# What a Nanobody Needs to Grip a Glycoside Hydrolase from *Mycobacterium gordonae*

The target is a glycoside hydrolase from *Mycobacterium gordonae*, and the sequence shown may be one domain of it.

Target sequence: MQRDTILAARAVSAAFPEIRTIGGVRPDSLKWHPNGQAIDVMIPDPTSAHGKALGDAVMRFAMAHRQQFNINHVIWQQTIHNPDGSSSLMENRGSATQNHMDHVHIATNGGGFPHGGESYRL

Starting nanobody: QVQLVESGGGSVQAGGSLRLSCVASGDIEGVVFMGWFRQAPGKEREGVAALNVFRGSTYYADSVKGRFTVSLDNAKNTVYLQMNSLKPEDTALYYCAATSDVRARRLTASDYYYWGQGTQVTVSA

Predicted starting complex, target first:
Amino acid sequence: MQRDTILAARAVSAAFPEIRTIGGVRPDSLKWHPNGQAIDVMIPDPTSAHGKALGDAVMRFAMAHRQQFNINHVIWQQTIHNPDGSSSLMENRGSATQNHMDHVHIATNGGGFPHGGESYRL
Amino acid sequence: QVQLVESGGGSVQAGGSLRLSCVASGDIEGVVFMGWFRQAPGKEREGVAALNVFRGSTYYADSVKGRFTVSLDNAKNTVYLQMNSLKPEDTALYYCAATSDVRARRLTASDYYYWGQGTQVTVSA
């Protein structure tokens, strides 16, 4: 994963100990996951009131730290959140997983792979 | 910068109750944990209660579990400490504290960056 995405993953894991699974690099038709620019924060019992509150908390946490993590967007419950504070309902993609109802998707602008990378972002 | 202003301290008899308030202002968006610490004369500052401001999870010192409750009013940016069944051992200067460090040990004072001035709580026998 790229630097900003690693920072976001570590921060979520530290702030929310009940999160058990964070997915990263995977095949996808869009660049975010294949390019190491996205994570999937899996929400336990995501349809329960407890699970919905946890997903909301993770989404709000990511958006509150959008400058620190260099966030491009966050998706939770079929809603895309942008760094300027705007949000919009996405098209129904036919399943709970495709509609981001069981995970919080966090995408970053990347920041390069960790190998002695850049001193700052451009 | 985060500014924290405590209120609600005072004198009370053992078995009594007090409610402390802490109003947060400034650049508070990045704050992850808020909490209460206390220091009695000649003792080290110790953690009393804390919460994750995003999740609402709460953490308590063993000495106050079941007697004290920490809570947050997001609309007022105010953290409360409800203190019930007070004992003379609870006599201390109580501080509100905040941190943006996601790895902060919840009740460890050295992991908190922002501090209030403190409010005195005195519990008489």

Every structure and every binding outcome described here comes from computation; none has been measured.

## 1. Ser57Thr + Arg103Tyr

The first variant carries two substitutions in the starting design, which is the first incumbent: Ser57Thr in CDR2 and Arg103Tyr in CDR3 (residues are counted straight along the chain). It is expected to be a stronger binder than the incumbent, so both changes are carried forward. Ser57 has no steady contact with the target, and Thr57 gains only a slight one with the target's Glu18. Position 103 changes more. Arg103 makes little contact with Ala14 of the target, whereas Tyr103 packs against both Ala14 and Arg121. Nearby, the binder's Asp101 gains a salt bridge with Arg121, while Val102 loses its packing on Ala14. A likely reason for the gain is that an uncharged aromatic ring sits more easily beside the target's Arg121 than another positive charge does, though the two substitutions are not tested apart.

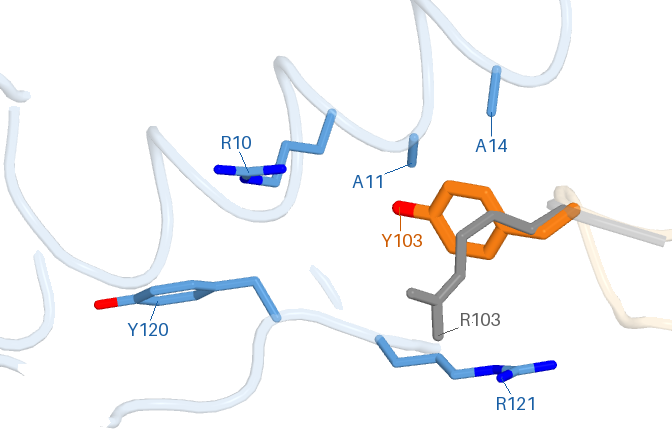
Arg103Tyr, with the old side chain in gray, the new one in orange and target residues including Ala14 and Arg121 in blue. In every panel, a dashed line is a polar contact in that particular model; some don't hold up in repeat predictions, and the text doesn't count them.

## 2. Arg55Ile + Tyr103Arg

This variant joins Arg55Ile in CDR2 to Tyr103Arg in CDR3, and it is computed to be strongly unfavorable. The incumbent stays. In the incumbent, Arg55 packs on the target's Phe16 and Leu54, forms a salt bridge with Glu18 and hydrogen-bonds to His50. Tyr103 packs on Ala14 and Arg121. The model does not settle on a reliable placement for the variant, so its new contacts cannot be read. Isoleucine is uncharged and cannot replace the salt bridge to Glu18, which probably contributes to the loss. Arg103 restores the starting residue, and its share is not separated.

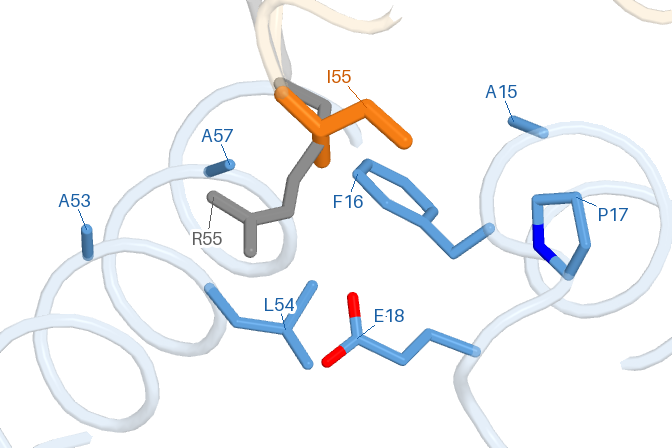
Arg55Ile, shown with target residues including Phe16, Glu18 and Leu54.

## 3. Arg55Ile + Tyr103Met

Here Arg55Ile returns, this time alongside Tyr103Met. The variant is expected to be a much weaker binder, and the incumbent is unchanged. The same contacts are at stake: Arg55 with Phe16, Glu18, His50 and Leu54 of the target, and Tyr103 with Ala14 and Arg121. Again the prediction offers no trustworthy arrangement from which to read replacements. Methionine is hydrophobic and flexible but lacks an aromatic ring, while isoleucine still lacks the charge to pair with Glu18. The missing charge is a plausible common thread with the previous variant, but not a proven one.

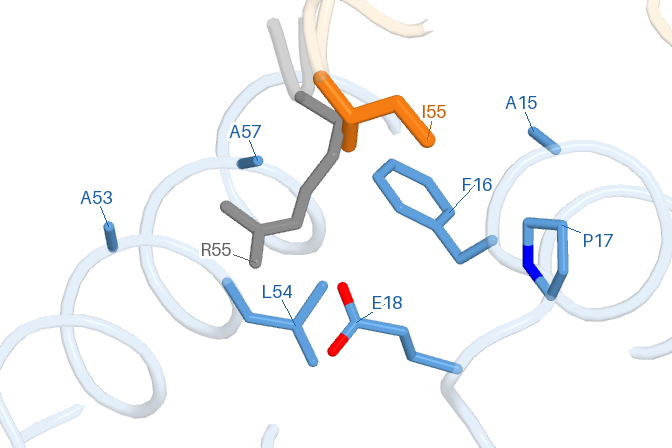
Arg55Ile, shown with target residues including Phe16, Glu18 and Leu54, from the variant that also carries Tyr103Met.

## 4. Glu29Trp + Val32Glu

Both substitutions in this variant fall in CDR1: Glu29Trp and Val32Glu. Together they are computed to be highly unfavorable, so neither is kept. In the incumbent, Glu29 packs on the target's Ala64 and forms a salt bridge with Arg66, while Val32 packs on Phe61. The variant's own binding mode is too uncertain to show what replaces them. The chemistry suggests a double mismatch: tryptophan has no charge to offer Arg66, and glutamate brings a charge to a place where a small hydrophobic side chain met an aromatic ring. Which of the two matters more is unresolved.

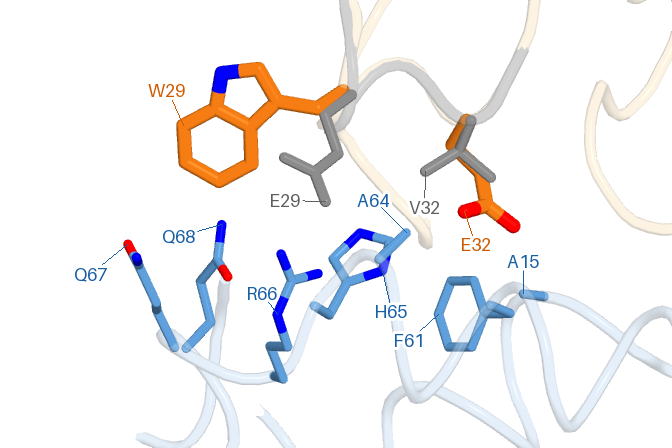
Glu29Trp and Val32Glu laid onto the earlier design's pose, near the target's Phe61, Ala64 and Arg66.

## 5. Phe54His + Tyr103Phe

This variant pairs Phe54His in CDR2 with Tyr103Phe in CDR3. It is predicted to bind far more weakly than the incumbent, which remains in place. Phe54 packs on the target's Arg60, Phe61, Ala64 and His65, and its backbone also hydrogen-bonds to Arg60. Tyr103 packs on Ala14 and Arg121. No dependable model of the bound variant emerges. Histidine is smaller and more polar than phenylalanine, so it may suit the largely hydrophobic part of this site less well. Tyr103Phe removes only a hydroxyl group, but its effect cannot be judged from this pair.

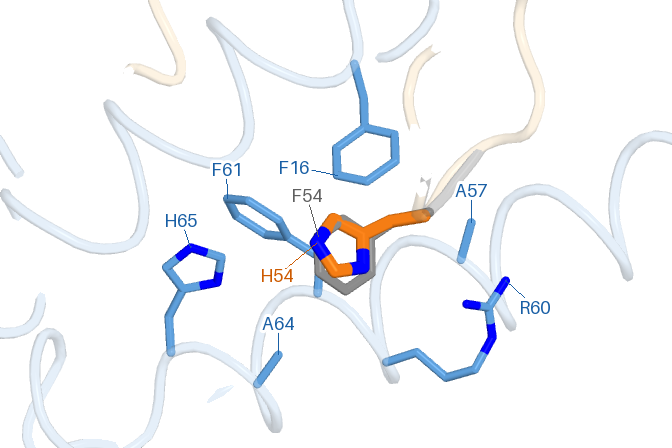
Phe54His laid onto the earlier design's pose, with target residues including Arg60, Phe61, Ala64 and His65.

## 6. Arg55Trp + Val102Asp

Next come Arg55Trp in CDR2 and Val102Asp in CDR3. The combination is expected to be a much weaker binder, and the incumbent holds. Arg55 has the salt bridge to the target's Glu18, the hydrogen bond to His50, and packing on Phe16 and Leu54. Val102 now packs on Ala11, Phe61 and Leu122. The variant's placement is not predicted with any confidence. Tryptophan brings ample surface but no positive charge, and aspartate puts a negative charge among hydrophobic target residues. Either mismatch could account for the result, and the pair does not say which.

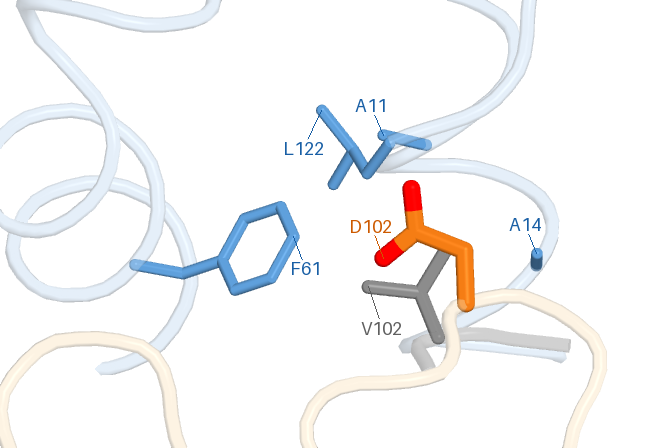
Val102Asp laid onto the earlier design's pose, with Ala11, Phe61 and Leu122 of the target among the residues drawn.

## 7. Arg55Lys

A single substitution, Arg55Lys, makes this variant, and it is computed to be strongly unfavorable. The incumbent keeps its arginine. Because nothing else changes, the predicted loss belongs to this position alone. Lysine retains the positive charge, yet the model finds no convincing pose in which to see whether it still reaches the target's Glu18 or His50. The inference is that charge alone is not enough: arginine has a larger charged group that can form more hydrogen bonds than lysine's, which may matter where one side chain serves both Glu18 and His50.

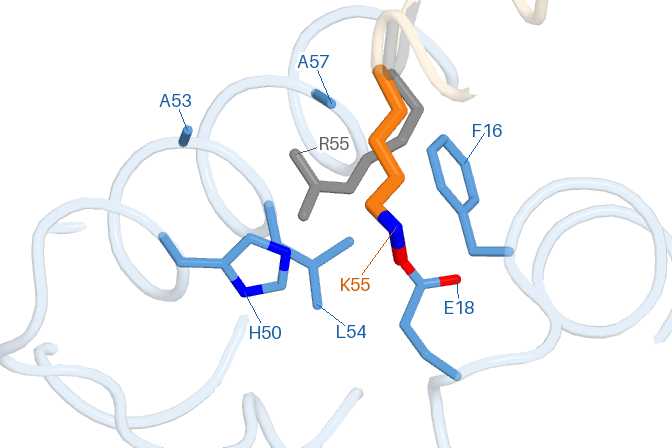
Arg55Lys, shown with target residues including Phe16, Glu18, His50 and Leu54.

## 8. Asn52Ser + Phe54Ile

This variant changes two CDR2 residues, Asn52Ser and Phe54Ile. It is expected to bind far less well, so the incumbent is retained. The side chain of Asn52 hydrogen-bonds to the backbone of the target's Ala15, and Phe54 packs on Arg60, Phe61, Ala64 and His65. What the new residues do is unclear, since the predicted complex is unreliable. Serine is polar but shorter than asparagine, and isoleucine is hydrophobic but not aromatic. Losing reach at one position and the ring at the other may both cost binding, but their effects are not isolated.

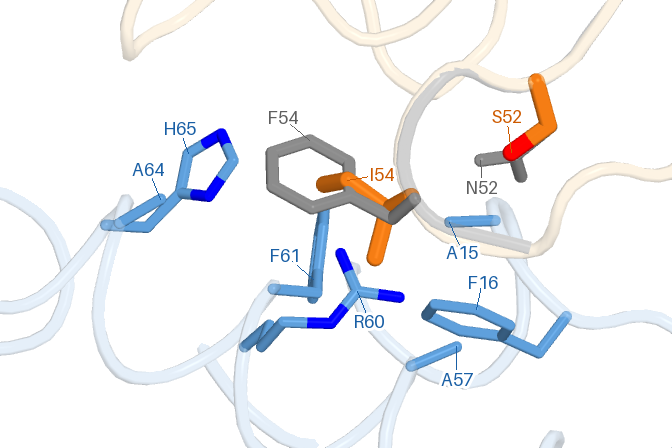
Asn52Ser and Phe54Ile laid onto the earlier design's pose, near target residues including Ala15, Arg60, Phe61 and His65.

## 9. Arg55Lys + Tyr103Gly

Arg55Lys appears again, now with Tyr103Gly in CDR3. The variant is computed to be very unfavorable, leaving the incumbent as it was. Lysine alone at position 55 already carries a large predicted penalty, so this result adds little about position 103. Glycine has no side chain with which to replace Tyr103's packing on the target's Ala14 and Arg121, so no benefit would be expected from it. The model gives no firm view of the new interface.

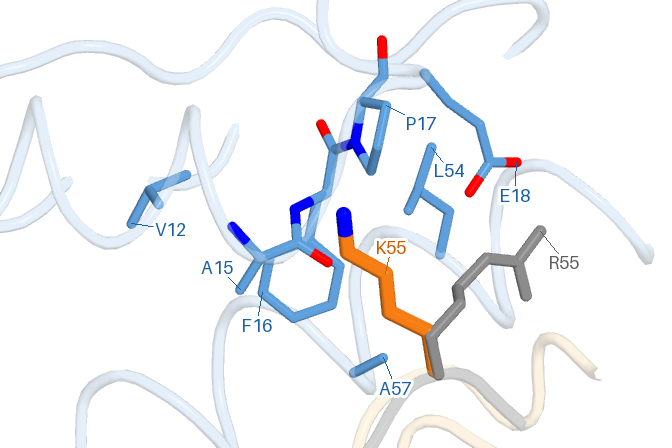
Arg55Lys laid onto the earlier design's pose, with target residues including Phe16, Glu18 and Leu54.

## 10. Phe54Trp + Tyr103Ile

Phe54Trp in CDR2 and Tyr103Ile in CDR3 are combined here. This variant is expected to be a far weaker binder, and neither substitution is carried forward. Phe54 packs on the target's Arg60, Phe61, Ala64 and His65; Tyr103 packs on Ala14 and Arg121. The new contacts remain unknown because the modelled position is not dependable. Tryptophan keeps the aromatic character at position 54 but is bulkier, so a poor fit is possible. Isoleucine gives up the ring at 103, and either change could be responsible.

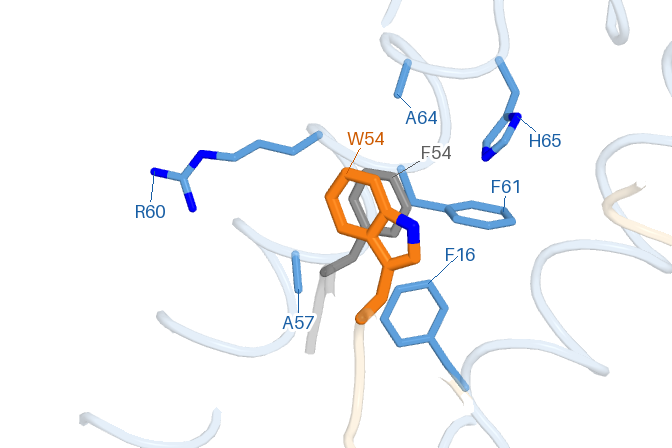
Phe54Trp, shown with target residues including Arg60, Phe61, Ala64 and His65.

## 11. Val102Phe

This variant makes one substitution in CDR3, Val102Phe. It is computed to be favorable, a plain improvement that makes it the new incumbent. Val102 packs on the target's Ala11, Phe61 and Leu122. Phe102 keeps Ala11 and Phe61, gives up Leu122, and adds His65, Gln68 and Phe69. The binder's Asp101 also loses its salt bridge with Arg121, yet the predicted balance still favors the variant. The likely reason is size and aromaticity: phenylalanine offers more hydrophobic surface than valine to a site that itself contains aromatic residues.

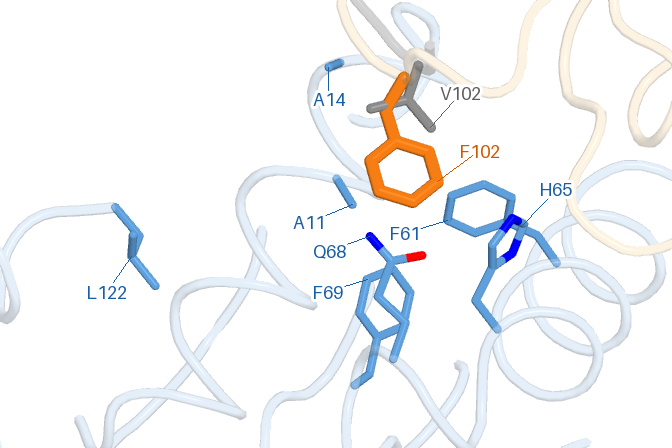
Val102Phe, shown with target residues including Ala11, Phe61, His65, Gln68 and Phe69.

## 12. Phe33Asp + Phe102Tyr

Here Phe33Asp in CDR1 joins Phe102Tyr in CDR3. The variant is expected to be a much weaker binder, so Phe33 and Phe102 both stay. Phe33 makes only marginal contact with the target's Ala15, and Asp33 makes no steady contact at all. Tyr102 still packs on Ala11, Phe61, His65 and Phe69, losing Gln68 and gaining Leu122. These modest shifts do not explain so large a predicted loss. Replacing a hydrophobic ring with a charged side chain at position 33 is one possible cause, but the pair leaves that open.

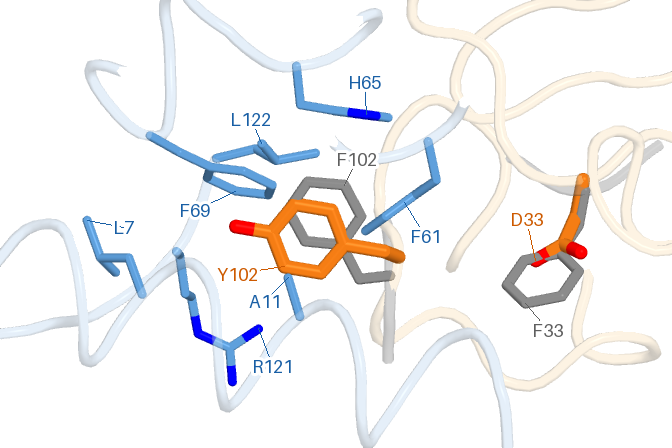
Phe33Asp and Phe102Tyr, shown with target residues including Ala11, Phe61, His65, Phe69 and Leu122.

## 13. Arg106Gly

A lone substitution in CDR3, Arg106Gly, defines this variant. It is computed to be unfavorable, by a plain rather than a large margin, and the incumbent stands. The side chain of Arg106 hydrogen-bonds to the backbone of the target's Ala14. Gly106 has no side chain to do so and makes no steady contact with the target. Tyr103 also loses its packing on the target's Arg10. The lost hydrogen bond is the simplest explanation for the predicted weakening.

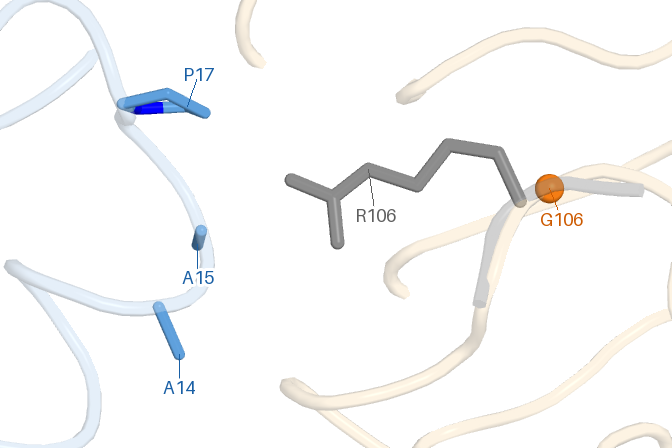
Arg106Gly, shown with Ala14, Ala15 and Pro17 of the target.

## 14. Arg55Lys + Tyr103Glu

This variant combines Arg55Lys with Tyr103Glu. It is predicted to bind far more weakly, and the incumbent is kept. This time the contacts of the lysine can be read. Lys55 still packs on the target's Phe16, Leu54 and Ala57, but the salt bridge to Glu18 and the hydrogen bond to His50 are gone. Glu103 keeps Ala14 and loses Arg10, while Phe102 loses His65 and Gln68. The missing polar contacts at position 55 fit the penalty already seen for lysine alone; any further cost from Glu103 is not isolated.

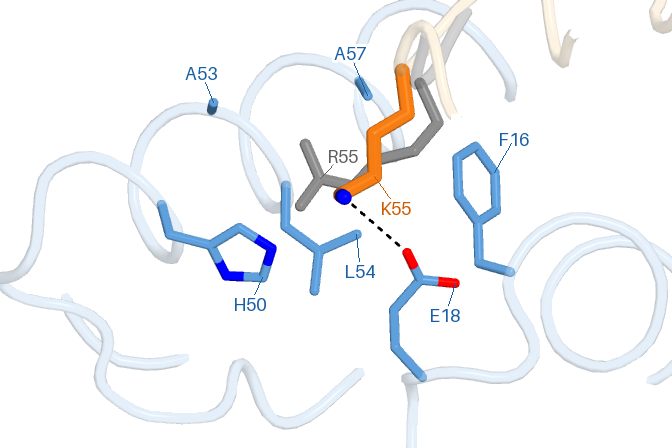
Arg55Lys, shown with target residues including Phe16, Glu18, His50, Leu54 and Ala57.

## 15. Val53Thr + Phe102Trp

Val53Thr in CDR2 and Phe102Trp in CDR3 make up this variant. It is expected to be a stronger binder, by a plain margin, and it replaces the incumbent with both substitutions. Neither Val53 nor Thr53 makes steady contact with the target. Trp102 packs on the same target residues as Phe102 did: Ala11, Phe61, His65, Gln68 and Phe69. Tyr103 loses its packing on Arg10. The contact pattern therefore does not account for the gain. Tryptophan's larger aromatic surface may help, but Val53Thr could also contribute.

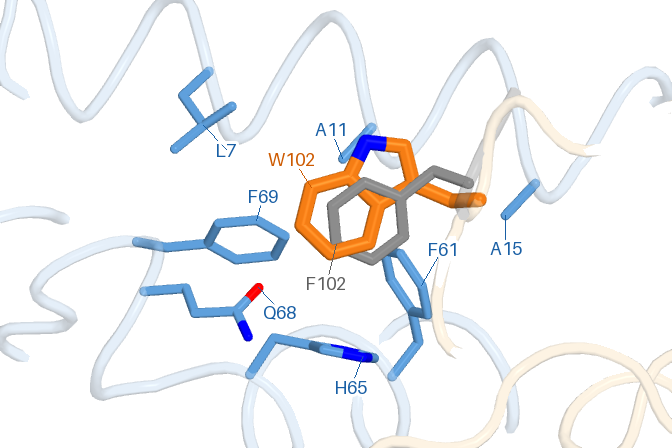
Phe102Trp, shown with target residues including Ala11, Phe61, His65, Gln68 and Phe69.

## The best design

The last incumbent is the best design overall. It differs from the start by Val53Thr, Ser57Thr, Val102Trp and Arg103Tyr, and is predicted to be a far stronger binder than the starting design.

Final design: QVQLVESGGGSVQAGGSLRLSCVASGDIEGVVFMGWFRQAPGKEREGVAALNTFRGTTYYADSVKGRFTVSLDNAKNTVYLQMNSLKPEDTALYYCAATSDWYARRLTASDYYYWGQGTQVTVSA

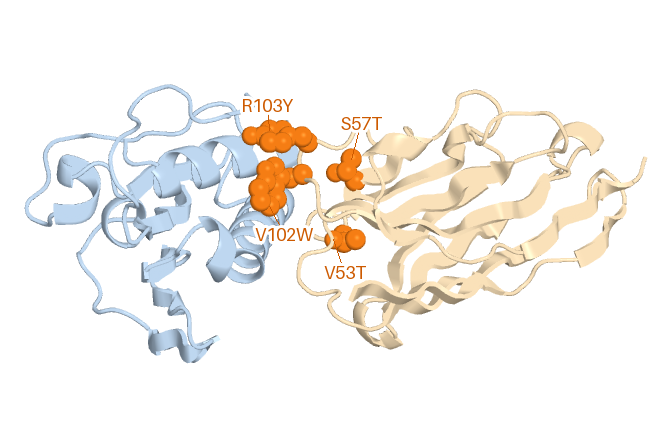
The whole final complex, with the target in pale blue, the binder in pale orange and the side chains that differ from the start as orange spheres.

## What this target wants from a binder

The clearest lesson is at position 55. The predictions favor arginine, which reaches Glu18 and His50 of the target while packing on Phe16 and Leu54. Lysine is strongly disfavored even on its own, so a positive charge is not sufficient. Isoleucine and tryptophan also fare badly, though only in company with other changes.

Position 102 calls for a large aromatic side chain against the target's Ala11, Phe61, His65, Gln68 and Phe69. Phenylalanine is favored over valine on its own. Tryptophan does better still, but arrives with Val53Thr. Tyrosine and aspartate appear only in disfavored pairs, so their individual costs are uncertain.

At position 103, tyrosine is the residue to keep, packing on Ala14 and Arg121 of the target. It enters with Ser57Thr, and every replacement is tested beside another change, so the preference is reasonable rather than proven. Arginine at 106 has firmer support: removing its side chain costs a hydrogen bond to Ala14's backbone and weakens the predicted binding.

Elsewhere, the safest course is to preserve what works. Phe54 packs on a cluster that includes Arg60, Phe61, Ala64 and His65, and histidine, isoleucine and tryptophan all appear there only in disfavored pairs. Asn52, Glu29 and Val32 also make contacts worth keeping: a hydrogen bond to Ala15's backbone, a salt bridge to Arg66 and packing on Phe61. Their separate contributions remain untested.

Overall, the predictions favor a broad aromatic side chain at 102, supported by precisely matched polar contacts around it. What to avoid is treating arginine 55 as interchangeable with another positive residue, or trimming away the side chain at 106.